# Minibinder design against an Aquimarina DUF4251 domain-containing protein

Target sequence: MNYLFKLLIISSFIGVVSCKSSEVTNQKKADQFVKLQELIESKSYQIDINAIYPFNTAATTQVLNNILFQTGNSAARIDVRGNGNYIKISDDKVKANLAFFGERQISGNYGRTDGGIQLDDSVQKYTVTKNDKKKTLSIKFNANDGIENFSVTIIASINMRVSIGVNSSHLNRISYDGTIETLEEGFNDL

Starting binder: GPRVRITPSGSLEIEYDGKLLVFSYSSKEDFKRRVQDLAKGLLKIIDDEELKKELIEAVKEFEKKQ

Modelled complex:
């Protein structure tokens, strides 16, 4: 009976410490989620793009794998950190410069001078949806580059990482990941 | 018209198998570093000899202007 009593006491101590540790961790996540929400609701933020996730066909997969295997990249994920890829939001305006690797409809290329995605426009249908359980925020908007309309979806997490989907009627869907932060000075200087 | 286009801003576009393959880098400097390897990768999948010649010529024209 003595060891059962000692086991009960030890189990009690472990339970109390575990409860407090769990509670502190949950509070930190809640605090981080509030910070993320405040950043996104300020409508003054930027995303630095770290990687591109092309929607690969057989052709694009072969090409990208032929050129990327020596660098540790693959057609599934292309590291572009530090290469000038971004999305910036200031109130109702978006500025973006995004590399693109994939397919476009030939008919959708009329009048286009660059194959990438460049936005300098007022956002349309800007919505933010909160997922309290996952502690994520979903940002959705439309923007036009003067030729075609793009639909953008951004999923932001409490670690300030984002995943981004970009769609249009004229290109394969493409995804990105990156990091969200407060908008730096100079947005209006562009 | 030509089936291969390299833009001044650093994009390569090629009509292949009824669609447009696009490789657009975010800057001209990044594209310059990668254009030879990109061309080599494309040449490995192209069977059309005329298209191969168009690609090679487009890259030569781009590099002459650099």
């Amino acid at each position: 009976m003595n060891y059962l009593f000692k086991l009960l006491i030890i189990s009690s101590f472990i339970g109390v410490v575990s409860c407090k540790s769990s509670e502190v961790t949950n509070q930190k996540k809640a605090d981080q989620f509030v910070k993320l929400q405040e950043l996104i609701e300020s409508k003054s933020y930027q995303i630095d793009i770290n990687a591109i996730y092309p929607f690969n066909t057989a052709a694009t997969t072969q090409v990208l794998n032929n050129i990327l295997f020596q660098t540790g990249n693959s057609a599934a994920r292309i590291d572009v950190r530090g290469n000038g890829n971004y999305i910036k939001i200031s109130d109702d305006k978006v500025k973006a410069n995004l590399a693109f690797f994939g397919e476009r409809q030939i008919s959708g290329n009329y009048g286009r001078t660059d194959g990438g995605i460049q936005l300098d426009d007022s956002v349309q249908k800007y919505t933010v949806t909160k997922n309290d359980k996952k502690k994520t925020l979903s940002i959705k908007f439309n923007a036009n580059d003067g030729i075609e309309n793009f639909s953008v979806t951004i999923i932001a997490s409490i670690n300030m990482r984002v995943s981004i989907g970009v769609n249009s009627s004229h290109l394969n869907r493409i995804s990105y990941d990156g990091t969200i932060e407060t908008l730096e000075e100079g947005f209006n200087d562009l | 018209g030509p089936r291969v286009r390299i833009t001044p801003s650093g994009s390569l576009e090629i009509e292949y198998d009824g669609k447009l393959l696009v490789f657009s880098y975010s800057s001209k400097e990044d594209f310059k570093r990668r254009v030879q390897d990109l061309a080599k990768g494309l040449l490995k999948i192209i069977d059309d000899e005329e298209l191969k010649k168009e690609l090679i010529e487009a890259v030569k024209e781009f590099e002459k202007k650099q």

All structures and binding outcomes here are computed predictions, not measurements.

## 1. L38V

L38V, in the binder's first helix, was predicted to improve binding and became the parent for the next step. Leucine had only grazed target V63 and I67, whereas valine rested against I67. A compact, branched side chain may fit this hydrophobic helix face better.

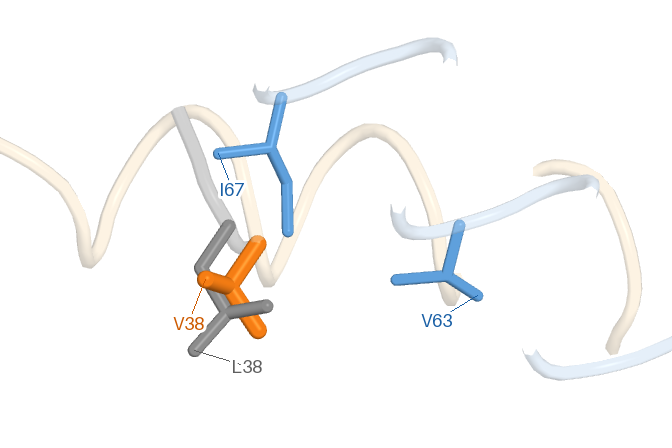
L38V beside target V63 and I67, with the old side chain gray, the new one orange and target residues blue. Each close-up shows one of several predicted models, with close polar atoms joined by dashes; the discussion ignores those that don't recur across predictions.

## 2. R5F, L20I, L21Y

These strand mutations were predicted to impair binding sharply and were dropped. Binder F5 reached target Y110 and G111 but could not replace arginine's hydrogen bond to the R112 backbone. Binder I20 kept its backbone bond with target R104, and Y21 added contact with A59. Binder E13 lost its hydrogen bonds to target N109 and G115, so the new packing may have come at too high a polar cost.

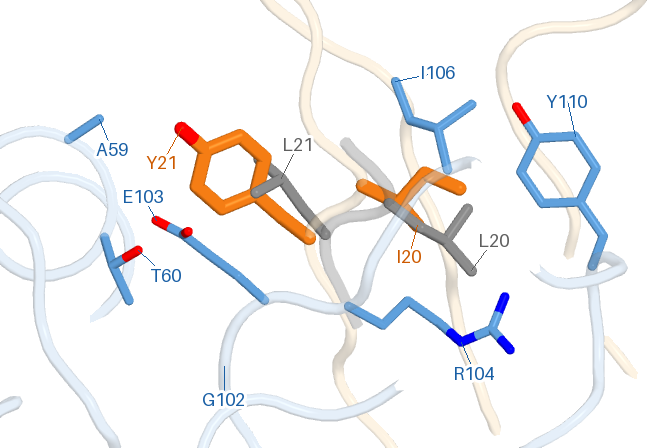
L20I and L21Y with target A59, E103, R104, I106 and Y110.

## 3. S26G, V38I

Predicted binding improved with this pair, and both were kept. In the loop after strand 3, glycine gave up serine's hydrogen bonds to target N83 and N85 but retained the backbone bond to N97. Neighboring binder Y25 gained a backbone bond to N85, perhaps helped by glycine's flexibility. Binder I38 still met target I67. Either mutation could account for the gain.

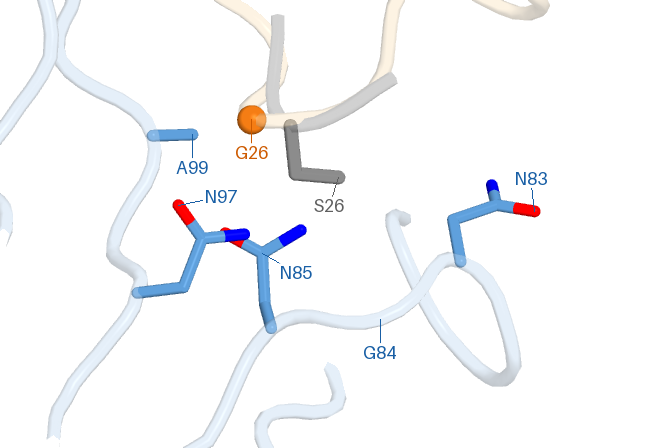
S26G near target N83, N85 and N97.

## 4. S9D, Y16F, L21I, F23I

Together these were predicted to improve binding, giving a new parent. Binder D9, in a loop, traded serine's hydrogen bond to target D114 for bonds to T113. On the strands, F16 moved from target A59 to Q62 and V63, I21 from E103 to A59, T60 and V63, and I23 from V63 to I67 while keeping F101. Fuller hydrophobic coverage of the target helix plausibly helped, though no mutation was tested alone.

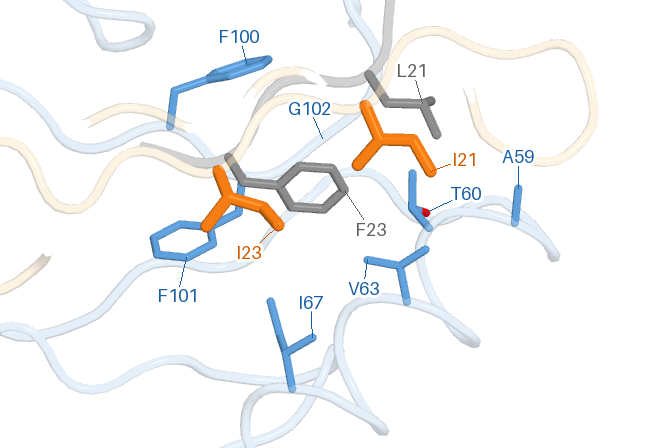
L21I and F23I with target A59, T60, V63, I67 and F101.

## 5. P8Q, D9P, I45T

The prediction was for much weaker binding, so the parent stayed. Binder Q8 only brushed target T113, where proline had rested, and P9, which lacks a backbone NH, lost aspartate's bonds to that residue. On helix 1, the smaller, polar T45 kept target V63 but released Q62 and N66. Either site may have contributed.

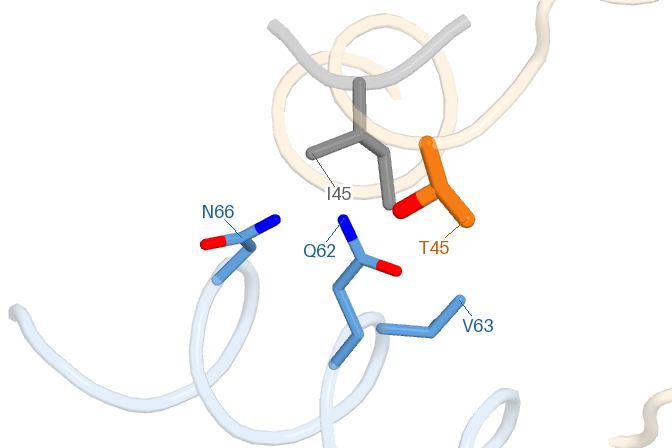
I45T facing target Q62, V63 and N66.

## 6. S24N

This strand 3 mutation left predicted binding essentially unchanged and was not adopted. Like serine, asparagine hydrogen-bonded to target D114 and paired through its backbone with F100. A bond to the target G116 backbone became a packing contact, apparently an even trade.

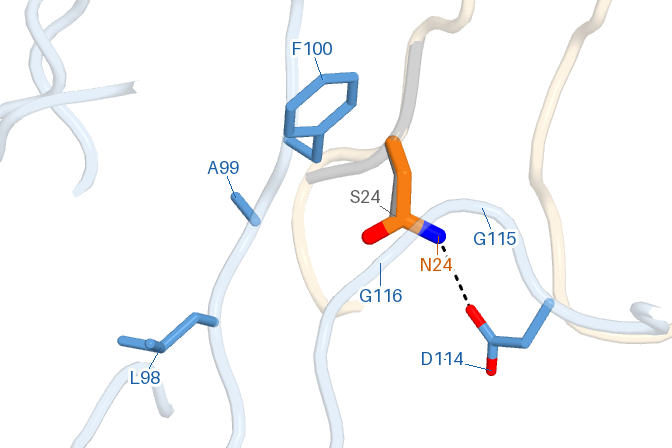
S24N among target F100, D114, G115 and G116.

## 7. F16L, D37A

These mutations were predicted to impair binding and were discarded. Binder L16 reached target V63 but not Q62, and nearby I21, L42 and I45 each lost some contact with the target helix. Binder A37, on helix 1, settled against target Q70. The aromatic ring at 16 may support the surrounding hydrophobic cluster.

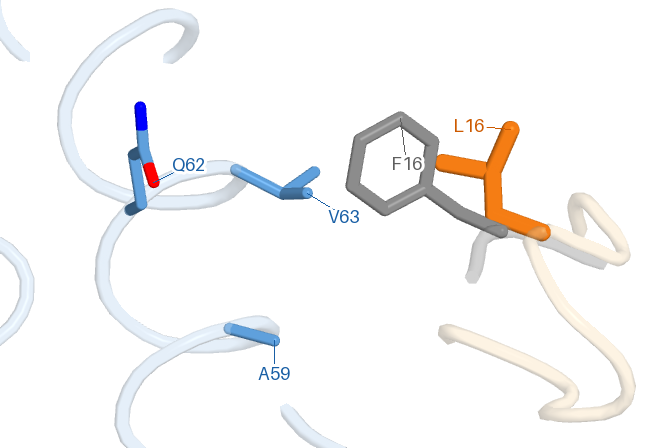
F16L beside target A59, Q62 and V63.

## 8. D9L, G10Q, Y25H

Predicted binding fell steeply, and none was retained. Binder L9 touched target D114 and Q118 but lost the bonds to T113, while Q10 in strand 2 made only glancing contact. Binder H25 stayed against target F101 without the backbone bond to N85. Disturbing hydrogen bonds in both loops probably outweighed the bonds that binder T7 and E13 gained.

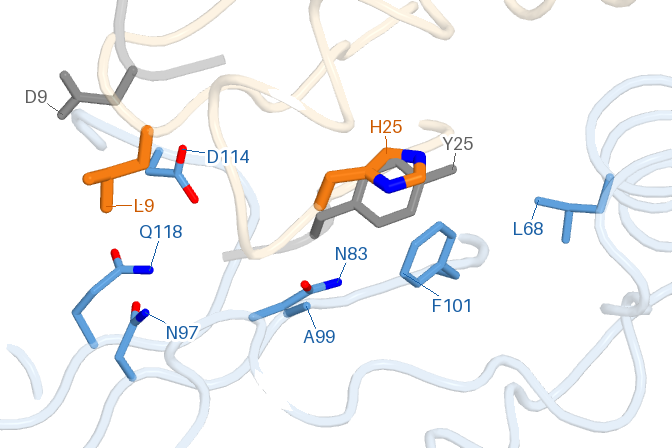
Y25H and D9L with target N83, F101, D114 and Q118.

## 9. S24N, I45V

The pair was predicted to impair binding, leaving the parent in place. Binder N24 behaved as in step 6, where it was neutral, which implicates I45V. Valine, one carbon shorter than isoleucine, held target V63 but no longer reached Q62 or N66. Binder F16, I21 and L42 also lost contacts along that helix.

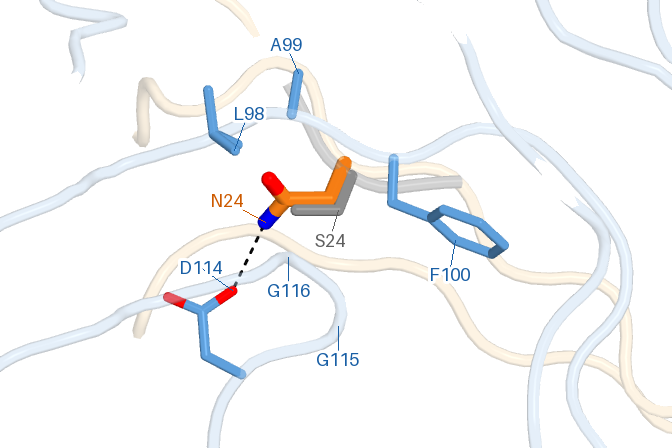
S24N near target F100, D114, G115 and G116.

## 10. F16H, I21L, V22Q, D30N

This combination weakened predicted binding and was set aside. Binder H16 made no stable contact, and L21 left target A59, T60 and V63 for G102. On strand 3, Q22 added hydrogen bonds to target R104 and G116, while N30 on helix 1 stayed with N83. The added bonds seemingly could not offset the reduced coverage of the target helix.

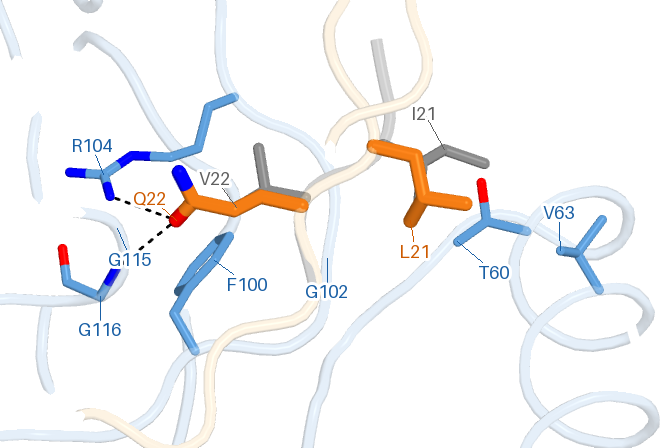
V22Q and I21L with target T60, V63, G102, R104 and G116.

## 11. D17K, S24N, D30V

Binding was predicted to improve, and all three mutations entered the parent. In the turn before strand 3, the long side chain of binder K17 hydrogen-bonded to target Q62, whereas aspartate had only skimmed A59. Binder V30 lay against target N83 without aspartate's hydrogen bond, and R34 gained contact with T71. Since S24N alone was neutral, the benefit probably came from D17K, D30V or both.

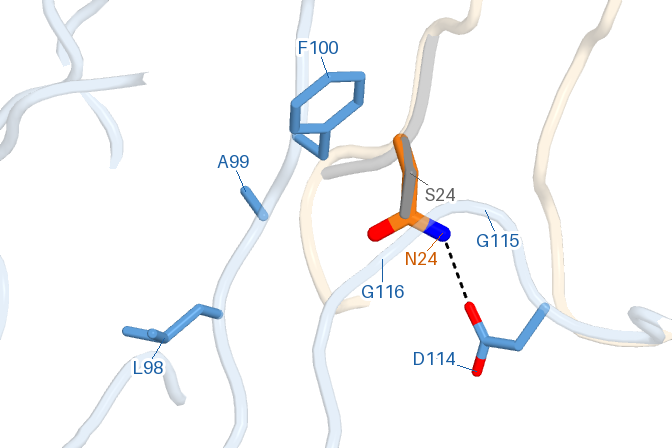
S24N alongside target F100, D114, G115 and G116.

## 12. I23F, N24V

A large loss of predicted binding ruled out this strand 3 pair. Binder F23 added target V63 and L64 to its contacts, but F16 and I21 slipped off Q62 and A59. Binder V24 kept the backbone pairing with target F100 but could not hydrogen-bond to D114. Leaving that carboxylate against a nonpolar group may have been costly.

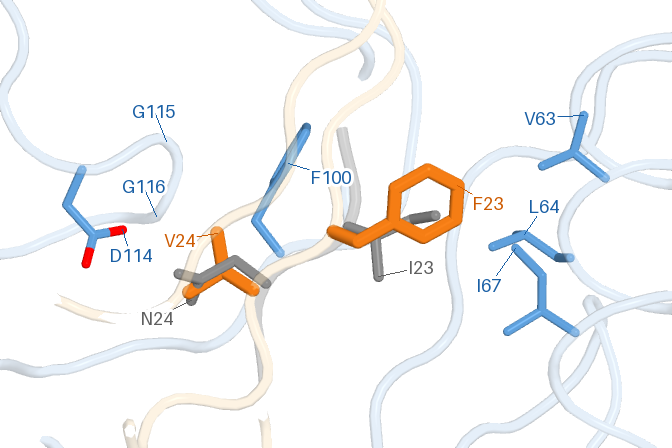
N24V and I23F with target V63, L64, I67, F100 and D114.

## 13. N24L, G41W, L42E

These were predicted to impair binding severely and were rejected. Binder L24 also lacked the bond to target D114. On helix 1, W41 reached target Q70, but E42 lost leucine's hold on V63 and I67. A charged group is poorly suited to that hydrophobic patch, although its share of the loss was not isolated.

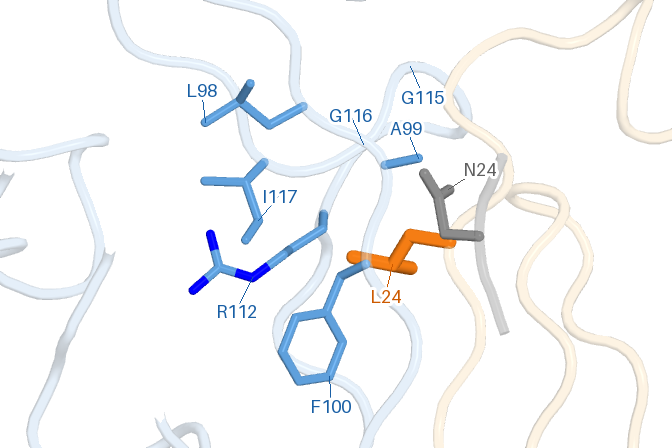
N24L near target F100, G115 and G116.

## 14. K17E, I21N, N24Q

Predicted binding was far poorer, and the parent was kept. The complex could not be modelled reliably, so contacts offered no explanation. The mutations reversed the charge of the binder residue that had bonded to target Q62, made a hydrophobic strand position polar, and lengthened the side chain that had bonded to D114.

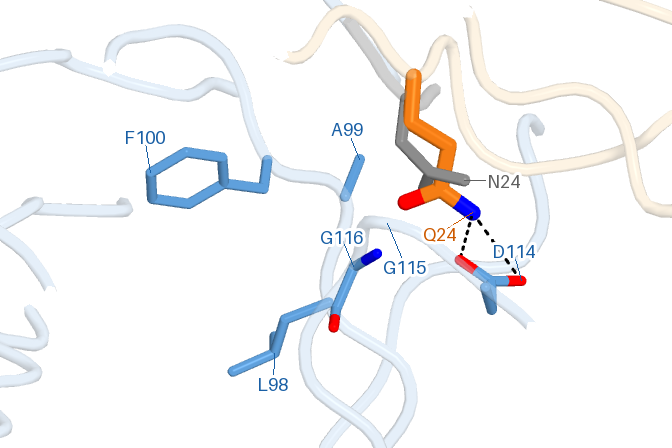
N24Q with target F100, D114, G115 and G116.

## 15. I45W

I45W was predicted to impair binding and was not carried forward. Tryptophan touched the same target residues as isoleucine: Q62, V63 and N66. However, binder L42 lost target V63, and R5 lost its bond to R112. The bulky ring may have shifted the binder, suggesting that this site needs a close fit in size.

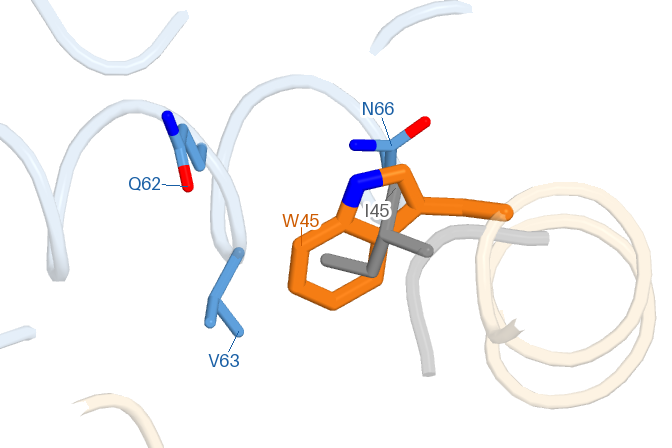
I45W against target Q62, V63 and N66.

## 16. R5Y, L20A, I21P, Y25F

These mutations greatly reduced predicted binding and were dropped. Binder Y5 lost the bond to target R112, and A20 lost both the backbone pairing with R104 and contact with I106 and N109. Proline at 21 still met target V63 but may have distorted strand 3. Binder F25 preserved tyrosine's contacts and added target L68, making it the least likely cause.

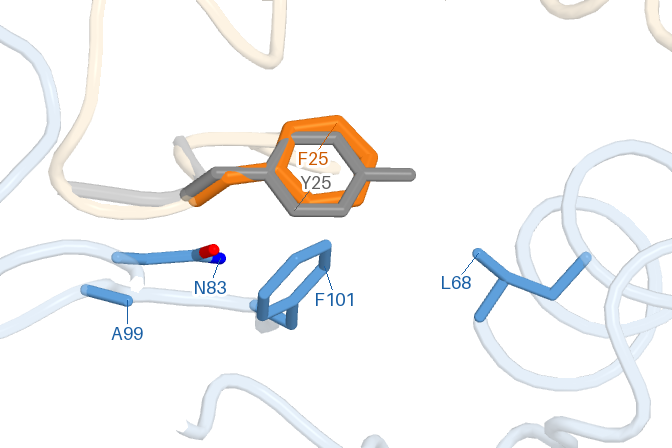
Y25F beside target L68 and F101.

## What the target wants

The step 11 design was the best overall, with a confidently modelled interface and much better predicted binding than the start.

Final binder: GPRVRITPDGSLEIEFKGKLIVINYGSKEVFKRRVQDIAKGLLKIIDDEELKKELIEAVKEFEKKQ

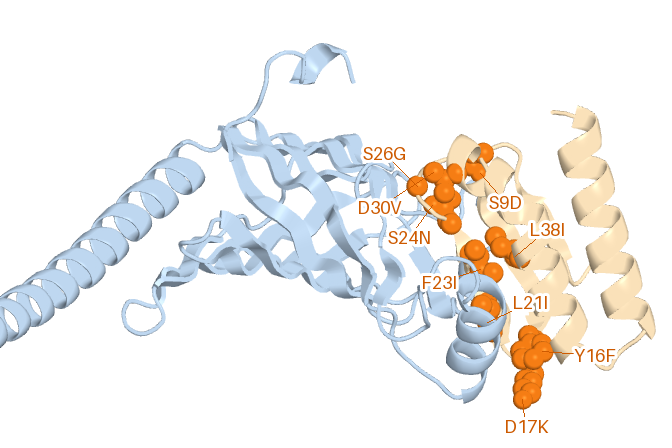
The final complex, with the target pale blue, the binder pale orange and side chains that differ from the start as orange spheres.

The predictions favor an intact strand 3, with binder residues 20, 22 and 24 pairing through their backbones with target R104, G102 and F100. Position 24 appears to need a small polar side chain, serine or asparagine, for target D114. Next to it, the favored loop has Y25 against target F101 and glycine at 26, with backbone bonds to N85 and N97.

Along the target helix from A59 to I67, the predictions favor well-fitted hydrophobic side chains: binder F16, I21, I23, I38, L42 and I45. The evidence is most direct at 45, where both smaller and larger replacements fared worse. At the edges, the best design used binder R5 for the target R112 backbone, K17 for Q62 and V30 against N83. Binder D9 ended up near the like-charged target D114, so its own value remains uncertain.

The predictions argue against polar or charged residues in the hydrophobic cluster, nonpolar ones at 24, proline in strand 3 and aromatic replacements for R5, although these lessons all come from combined mutations.